# Designing a minibinder for a Lachnospiraceae Hpt domain-containing protein

The target was an Hpt domain-containing protein from Lachnospiraceae.

Target sequence: MTQQDKDLLEQNGFDVQGALHRFINNDTLYQQCLNKFLDDASYGQLQEAMKQGDCQAAFREAHTMKGFVSNLGMMELYEAVSAVVEILRTGNMEVSQQMQILDEIYAKDRKILEEIKSHTI

Starting binder sequence: QKEKEKKSKKSKEEIKEKLNKAWRTVVKMYDEIENASVEELEELKEELEEIADEIAPEADEELDELRDRLNGLIRVIKDIVEERLKKLKKKQ

Predicted complex (target, then binder):
Amino acid sequence: MTQQDKDLLEQNGFDVQGALHRFINNDTLYQQCLNKFLDDASYGQLQEAMKQGDCQAAFREAHTMKGFVSNLGMMELYEAVSAVVEILRTGNMEVSQQMQILDEIYAKDRKILEEIKSHTI
Amino acid sequence: QKEKEKKSKKSKEEIKEKLNKAWRTVVKMYDEIENASVEELEELKEELEEIADEIAPEADEELDELRDRLNGLIRVIKDIVEERLKKLKKKQ
Repeated sequence: MTQQDKDLLEQNGFDVQGALHRFINNDTLYQQCLNKFLDDASYGQLQEAMKQGDCQAAFREAHTMKGFVSNLGMMELYEAVSAVVEILRTGNMEVSQQMQILDEIYAKDRKILEEIKSHTI
Repeated sequence: QKEKEKKSKKSKEEIKEKLNKAWRTVVKMYDEIENASVEELEELKEELEEIADEIAPEADEELDELRDRLNGLIRVIKDIVEERLKKLKKKQ
């Protein structure tokens, strides 16, 4: 992963240095984990659970997503999904404002990661 | 009996250290994948499954987050191992 890629991530709220420290400075592993985020089903399954009104499934998927984005240093998405997790933990599904914020951040971060993935040809 | 009870009693800090050590172990397993034989990749897969099986649920939010991170990493590393195994077995 280039320094330009790392700078792009940092400019967009990623804690790249904290993530790399956790990955013992393994840049290749970190980049592979970022690429696996693009294939991770938890966001789509969270959306489906919210549509179905299934609070337990929504909590499970949001919690899975929280762990994954935490690994990657995706701090804005981490905070957005954490807010959703804490409300769902109580059995409360009144999270439409939190989900709107989460959806916006997810779309932004996905676009950035897709751009960076295109650099590894 | 008393030592057995003391050994079974875990503090938050002991569980946290165990999770962090498991994390570092899994991160270092990644470095073994590229040059591993089919047999070595099967062993890595088994070790990842053993680490995942030892992760116990906890009510503490900080420990719960560490478990989620570790499970997430194990999932990625196991997927990479399986992809590598598939490639090597096709060449055989």

Nothing was tested at the bench; all structures and effects on binding are a model's predictions.

## Helix 3 beside the target's S70 and N71

The first design made the binder mutations D64→P/R69→N. D64 had hydrogen-bonded to the target's H63, while R69 had lain against target residues R22, S70 and N71, hydrogen-bonding to S70 and, through a backbone contact, to N71. The design was predicted to bind far worse, and the starting sequence remained the current lead. N69 kept the hydrogen bonds but no longer reached R22, P64 made no lasting contact, and the binder's E65 lost its bond to S70. Proline may have distorted the helix, and asparagine may have been too short.

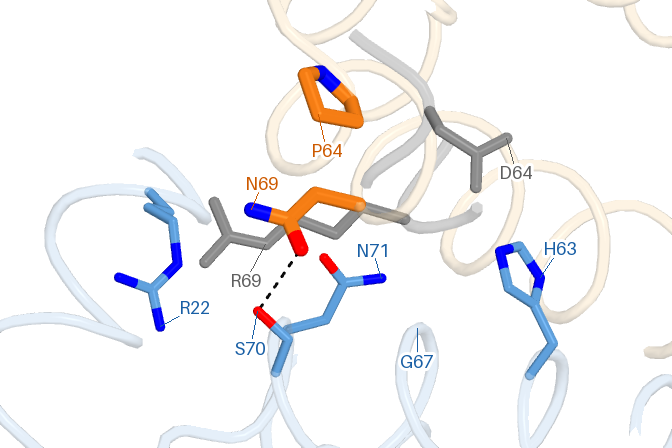
R69→N and D64→P near the target's R22, H63, S70 and N71, with old side chains gray, new ones orange and target residues blue. Each close-up shows one of several predicted models, with close polar atoms joined by dashes; the discussion ignores those that don't recur across predictions.

In E61→K/R69→N/L73→E, R69 was replaced alongside E61, which had sat near the target's like-charged E86, and L73, which had grazed its F23, C33 and N71. This design underperformed badly in silico. The model could not place it reliably, so the cause was uncertain, though a charge at the largely nonpolar site of L73 was plausibly costly.

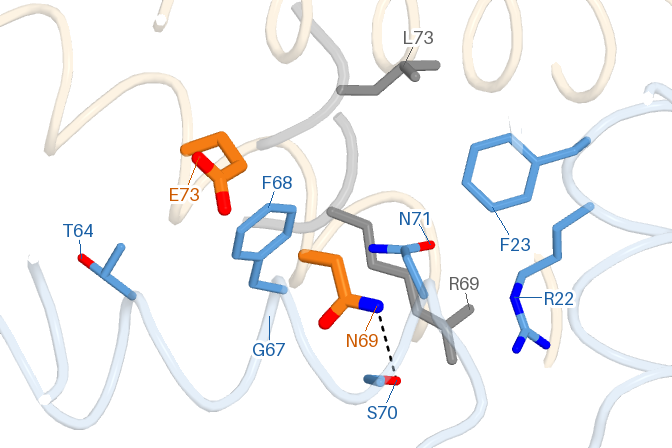
R69→N and L73→E near the target's R22, F23, F68 and N71.

## Aromatic and polar contacts on helices 1 and 3

Next came Y30→F/D64→E. On helix 1, Y30 had rested against the target's N26, T28, L29 and Q32 and hydrogen-bonded to Q32; D64 had bonded to its H63. The design outperformed the start in silico and became the current lead. F30 preserved the packing without the hydrogen bond, suggesting that the hydroxyl was dispensable. The longer E64 lay against H63 and formed a salt bridge with the target's R89, despite approaching its E86. Either mutation could have supplied the gain.

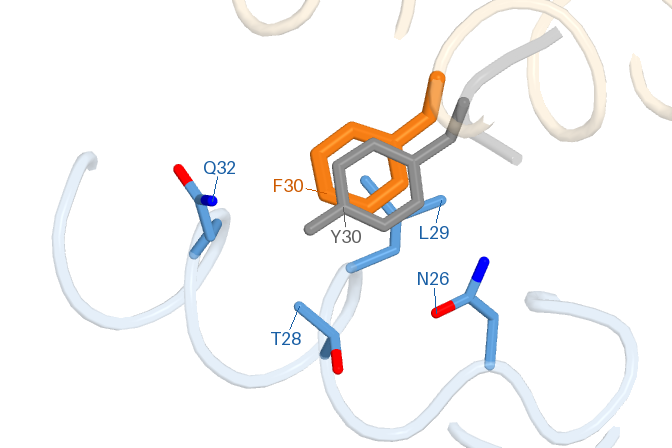
Y30→F beside the target's N26, T28, L29 and Q32.

E65→M/R69→A replaced R69 together with E65, a hydrogen-bond partner of the target's S70 and Y78. Predicted binding was far worse. M65 merely leaned on Y78, A69 retained only the backbone bond to N71, and the binder's E83 lost its salt bridge to the target's K36. Removing polar partners from a hydroxyl-rich surface probably contributed.

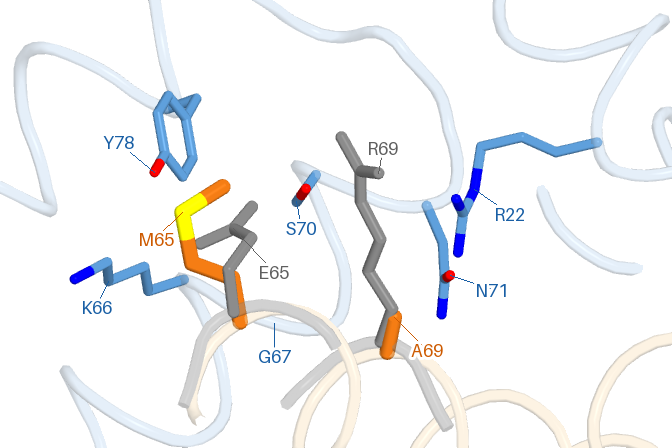
R69→A and E65→M near the target's R22, S70, N71 and Y78.

L73→F/E83→K altered a leucine that touched the target's F23 and the glutamate paired with its K36. The design fell far behind the current lead in silico. F73 reached the target's L29 as well as F23, but the binder's F30 lost contact with T28 and Q32, and K83 found no stable partner. The larger ring may have displaced helix 1, while lysine could not pair with another lysine.

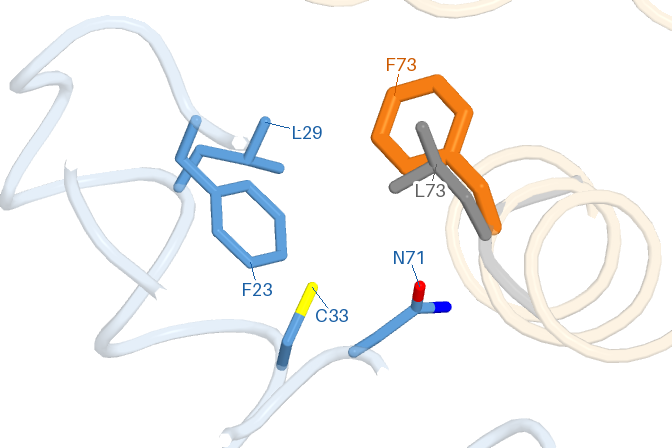
L73→F among the target's F23, L29, C33 and N71.

W23→F/E65→D shortened two binder side chains. W23 had packed against the target's R22, F23 and N71 and hydrogen-bonded to the R22 backbone; E65 had bonded to its S70 and Y78. Predicted binding was essentially unchanged, and neither mutation was kept. The new phenylalanine held the same packing partners without the hydrogen bond. D65 kept Y78 and traded S70 for a salt bridge with the target's K66, so a smaller ring and a shorter acid appeared adequate.

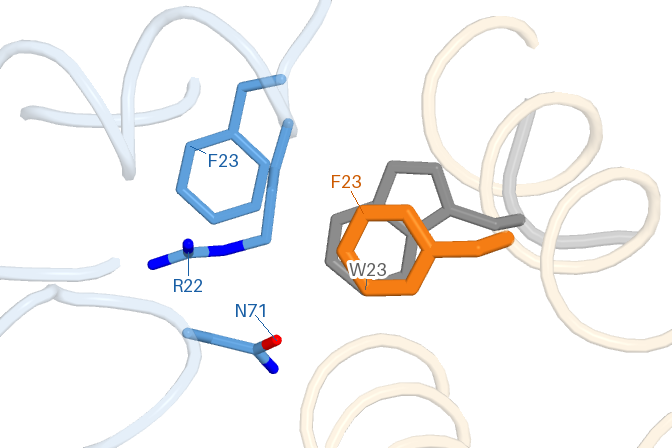
W23→F beside the target's R22, F23 and N71.

W23→V/R69→W changed both binder residues that lay against the target's R22 and N71. The design was predicted to bind far worse. V23 only brushed the target's R22 and I24. W69 covered its R22, F23 and N71 but made no hydrogen bonds, and the binder's E64 lost H63 and R89 while E65 lost Y78. Extra nonpolar contact apparently could not replace the original fit.

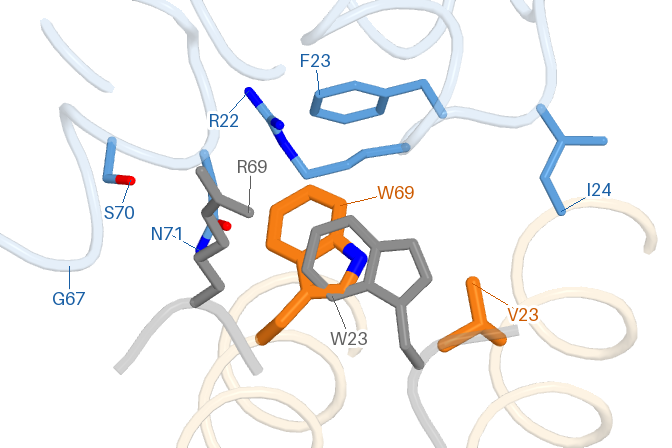
R69→W and W23→V near the target's R22, F23, I24 and N71.

In V26→S/D31→N/D68→G, the binder's V26 had made no lasting target contact, whereas D31 and D68 had hydrogen-bonded to the target's N26 and H63, respectively. The combination underperformed by a wide margin in silico. S26 stayed out of the interface and N31 kept its bond, but G68 only skimmed the target's G67, and E64 lost H63 and R89. Weaker contact around H63 or poorer packing within the binder might have been responsible.

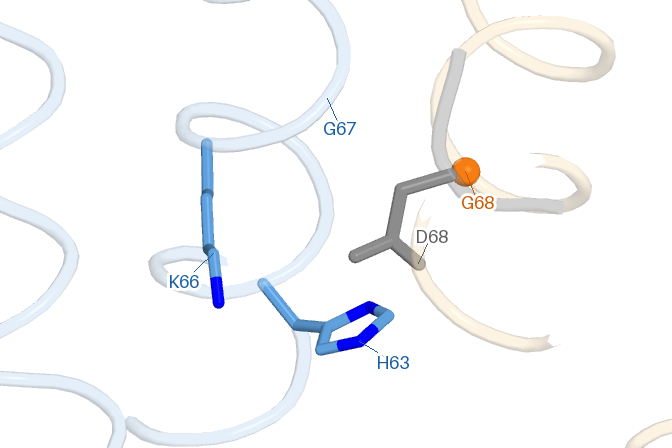
D68→G near the target's H63, K66 and G67.

## The charged face of helix 3 and its neighbours

E65→K/R69→T replaced the binder residues that hydrogen-bonded to the target's S70, with E65 also engaging Y78 and R69 engaging N71. The design was predicted to bind far worse. No reliable binding mode emerged, but lysine may have been unwelcome near the target's K66, and threonine lacked arginine's reach.

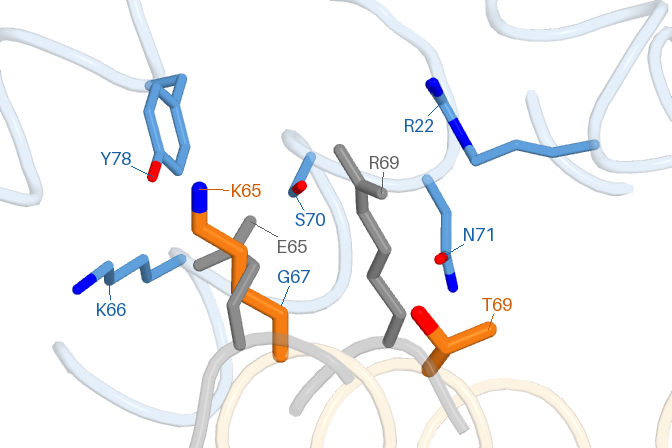
R69→T and E65→K, laid onto the current lead's pose, near the target's R22, K66, S70, N71 and Y78.

D68→R/E83→T removed the binder acids that met the target's H63 and K36. This design underperformed in silico, though less severely. R68 still bonded to H63 and packed against it, but brought positive charge close to the target's K66. T83 hardly reached K36, and E64 again lost H63 and R89. The lost salt bridges and added repulsion were likely contributors.

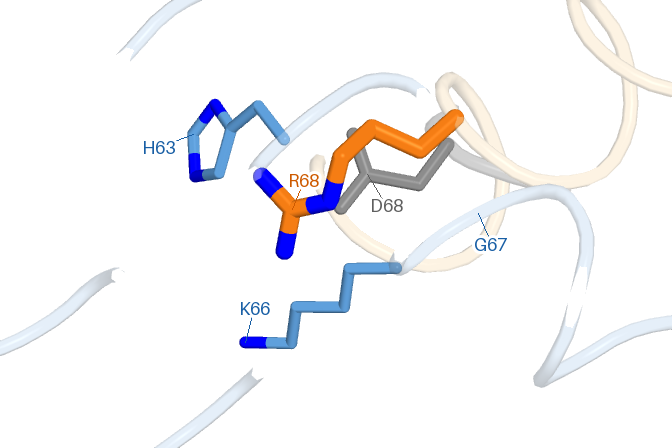
D68→R near the target's H63, K66 and G67.

F30→L/D31→Y/G72→N involved both interface helices. F30 had covered the target's N26, T28, L29 and Q32, D31 had bonded to its N26, and G72 had scarcely touched its N71. The model predicted far worse binding. L30 retained only L29, Y31 lost the hydrogen bond, and the binder's R24 left the target's I24. Meanwhile N72 packed against the target's G67 and F68 and bonded to N71. The losses on helix 1 probably outweighed these additions.

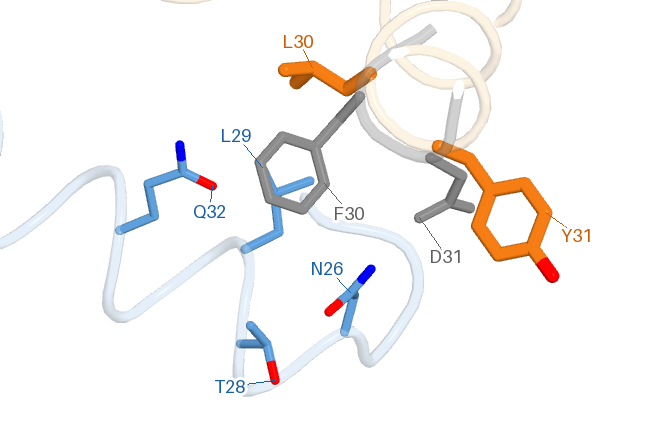
F30→L and D31→Y beside the target's N26, T28, L29 and Q32.

With E65→K/R69→F, the binder's contacts to the target's R22, S70, N71 and Y78 were altered again. The design greatly underperformed in silico and had no dependable placement. An aromatic ring at position 69 evidently did no better than threonine in the company of K65.

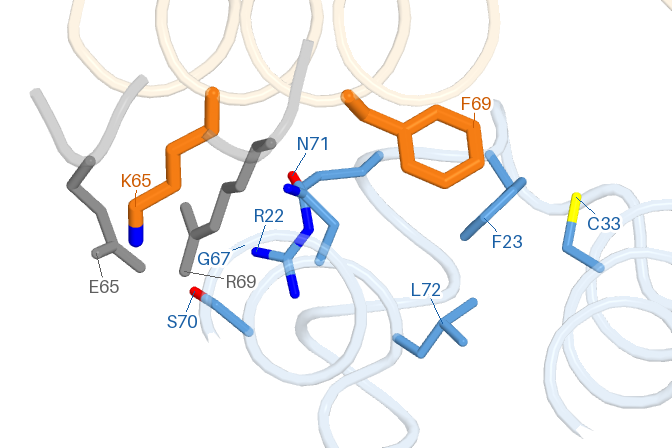
R69→F and E65→K near the target's R22, F23, S70 and N71.

R69→T/R75→Q/E83→S replaced R69 along with the binder residues that formed salt bridges to the target's D40 and K36, respectively. Binding was predicted to be far worse. The modelled complex was too uncertain to interpret, although neutral side chains could not have preserved those ion pairs.

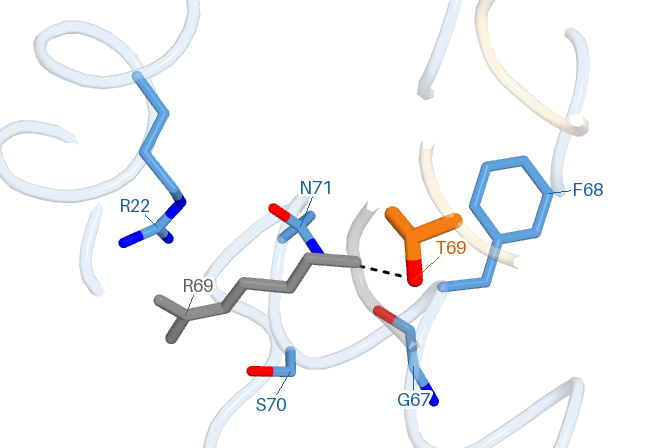
R69→T near the target's R22, G67, S70 and N71.

R69→Y/L73→I/V76→I changed R69 and two nonpolar binder residues: L73 had touched the target's F23, and V76 its C33, K36 and F68. This design also underperformed heavily in silico, with no trustworthy pose to explain why. By then, every design lacking R69 had fared badly, which suggested that the arginine mattered despite its closeness to the target's positive R22. It had never been mutated alone, however.

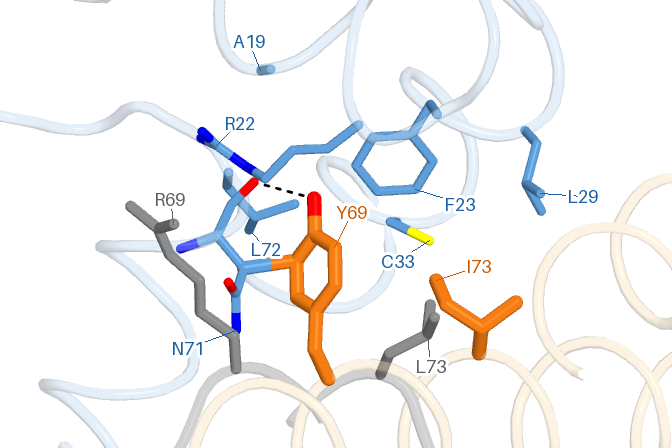
R69→Y and L73→I near the target's R22, F23, L29, C33 and N71.

## Contacts around the target's N71, K36 and H63

S8→P/W23→F/G72→N combined a binder loop position without lasting target contact, the tryptophan against the target's R22, F23 and N71, and the glycine grazing N71. The design was predicted to bind better and became the current lead. P8 stayed away from the target, and the binder's F23 preserved the ring's packing. N72 lay against the target's G67 and F68 and hydrogen-bonded to N71, while the binder's K28 and D68 gained packing against I24 and H63.

Because W23→F had earlier appeared in a neutral design, N72 was a plausible source of the gain, filling space that glycine left empty. No design isolated it, and it had not rescued the one carrying L30 and Y31.

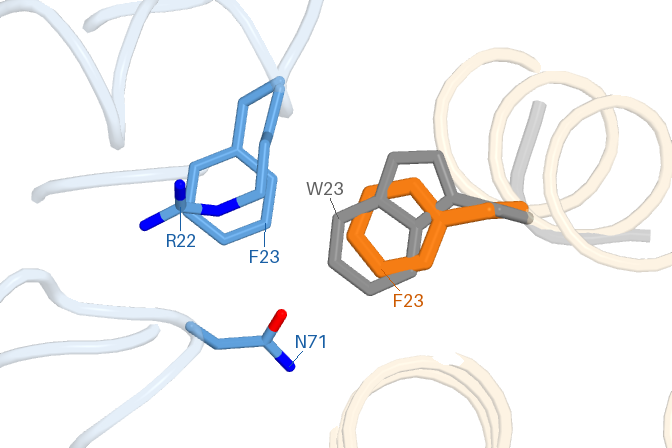
W23→F against the target's R22, F23 and N71.

M29→L/E83→D changed a binder methionine with no persistent target contact and shortened the acid paired with the target's K36. The design matched the current lead in silico and was not adopted. The binder's L29 remained outside the interface, D83 kept the salt bridge, and D79 added packing against K36. Charge seemed to matter more than length at position 83.

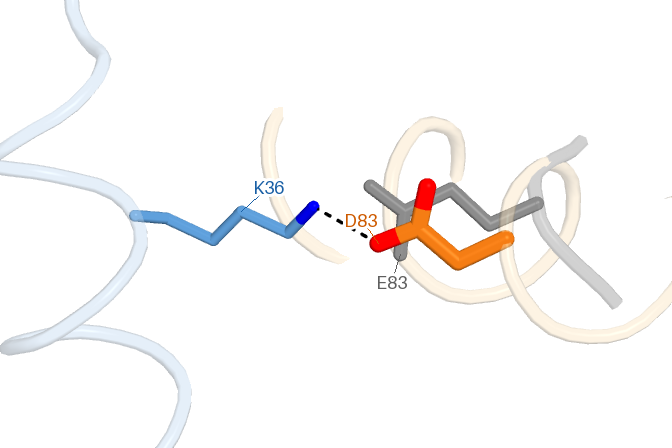
E83→D beside the target's K36.

In D79→S/I80→M, the original aspartate had formed a salt bridge with the target's K36, and the isoleucine had rested on its Q32. Predicted binding was about the same, so the current lead stood. S79 hydrogen-bonded to K36, and M80 touched both Q32 and K36, although the binder's D68 lost its packing against H63. With E83 still present, a neutral partner at position 79 apparently sufficed.

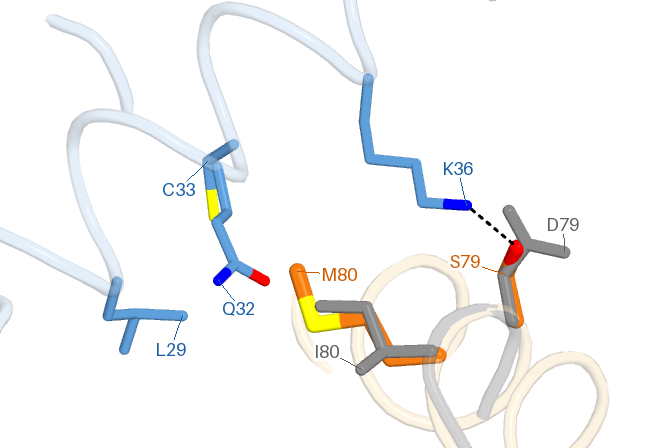
I80→M and D79→S near the target's L29, Q32, C33 and K36.

E65→D/D68→G/D79→S altered the binder acids that met, in turn, the target's S70 and Y78, its H63, and its K36. The design neither outperformed nor underperformed in silico and was set aside. D65 engaged the target's K66 and Y78, and S79 bonded to K36. G68 gave up H63, but the binder's E64 gained a hydrogen bond to it, perhaps compensating. Glycine at position 68 was therefore tolerable in this setting.

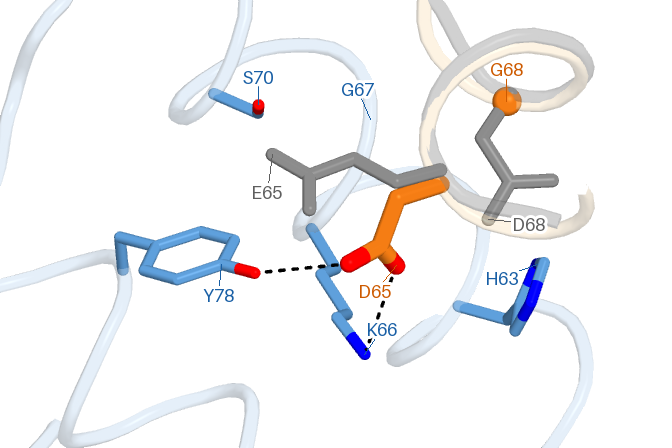
E65→D and D68→G near the target's H63, K66, G67, S70 and Y78.

## What the target wants from a binder

The best design carried S8→P/W23→F/Y30→F/D64→E/G72→N. It was predicted to bind better than the start, with a confidently modelled interface.

Final binder sequence: QKEKEKKPKKSKEEIKEKLNKAFRTVVKMFDEIENASVEELEELKEELEEIADEIAPEADEELEELRDRLNNLIRVIKDIVEERLKKLKKKQ

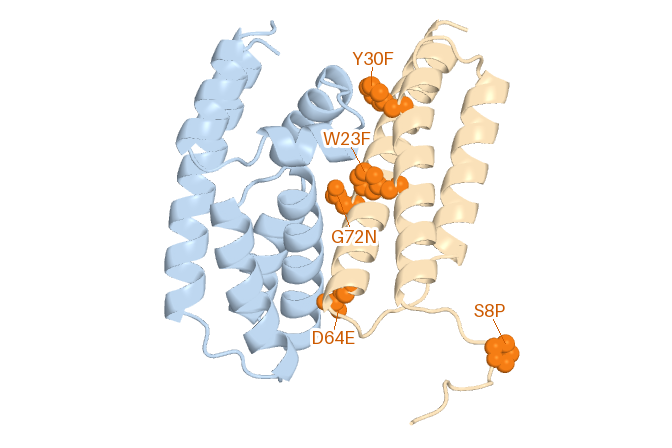
The final complex, with the target pale blue, the binder pale orange and side chains that differ from the start as orange spheres.

On binder helix 1, the predictions favored aromatic rings at position 23, against the target's R22, F23 and N71, and at position 30, across its N26, T28, L29 and Q32. Phenylalanine served at both. V27 supplied further packing, and D31 bonded to the target's N26.

On helix 3, they favored arginine at 69 and asparagine at 72 around the target's N71, glutamate at 64 reaching its R89, and an acid at 65 facing its Y78. Binder R75 paired with the target's D40, V76 packed against its F68, and an acid at 83 met its K36. Positions 68, 79 and 80 allowed more variety.

The predictions argued against replacing R69, putting smaller aliphatic residues at 23 or 30, adding proline at 64, and introducing charge or bulk at 73. They also disfavored positive side chains at 65, 68 or 83, near the target's K66 and K36. Since mutations always came in combination, each of these preferences remained an inference.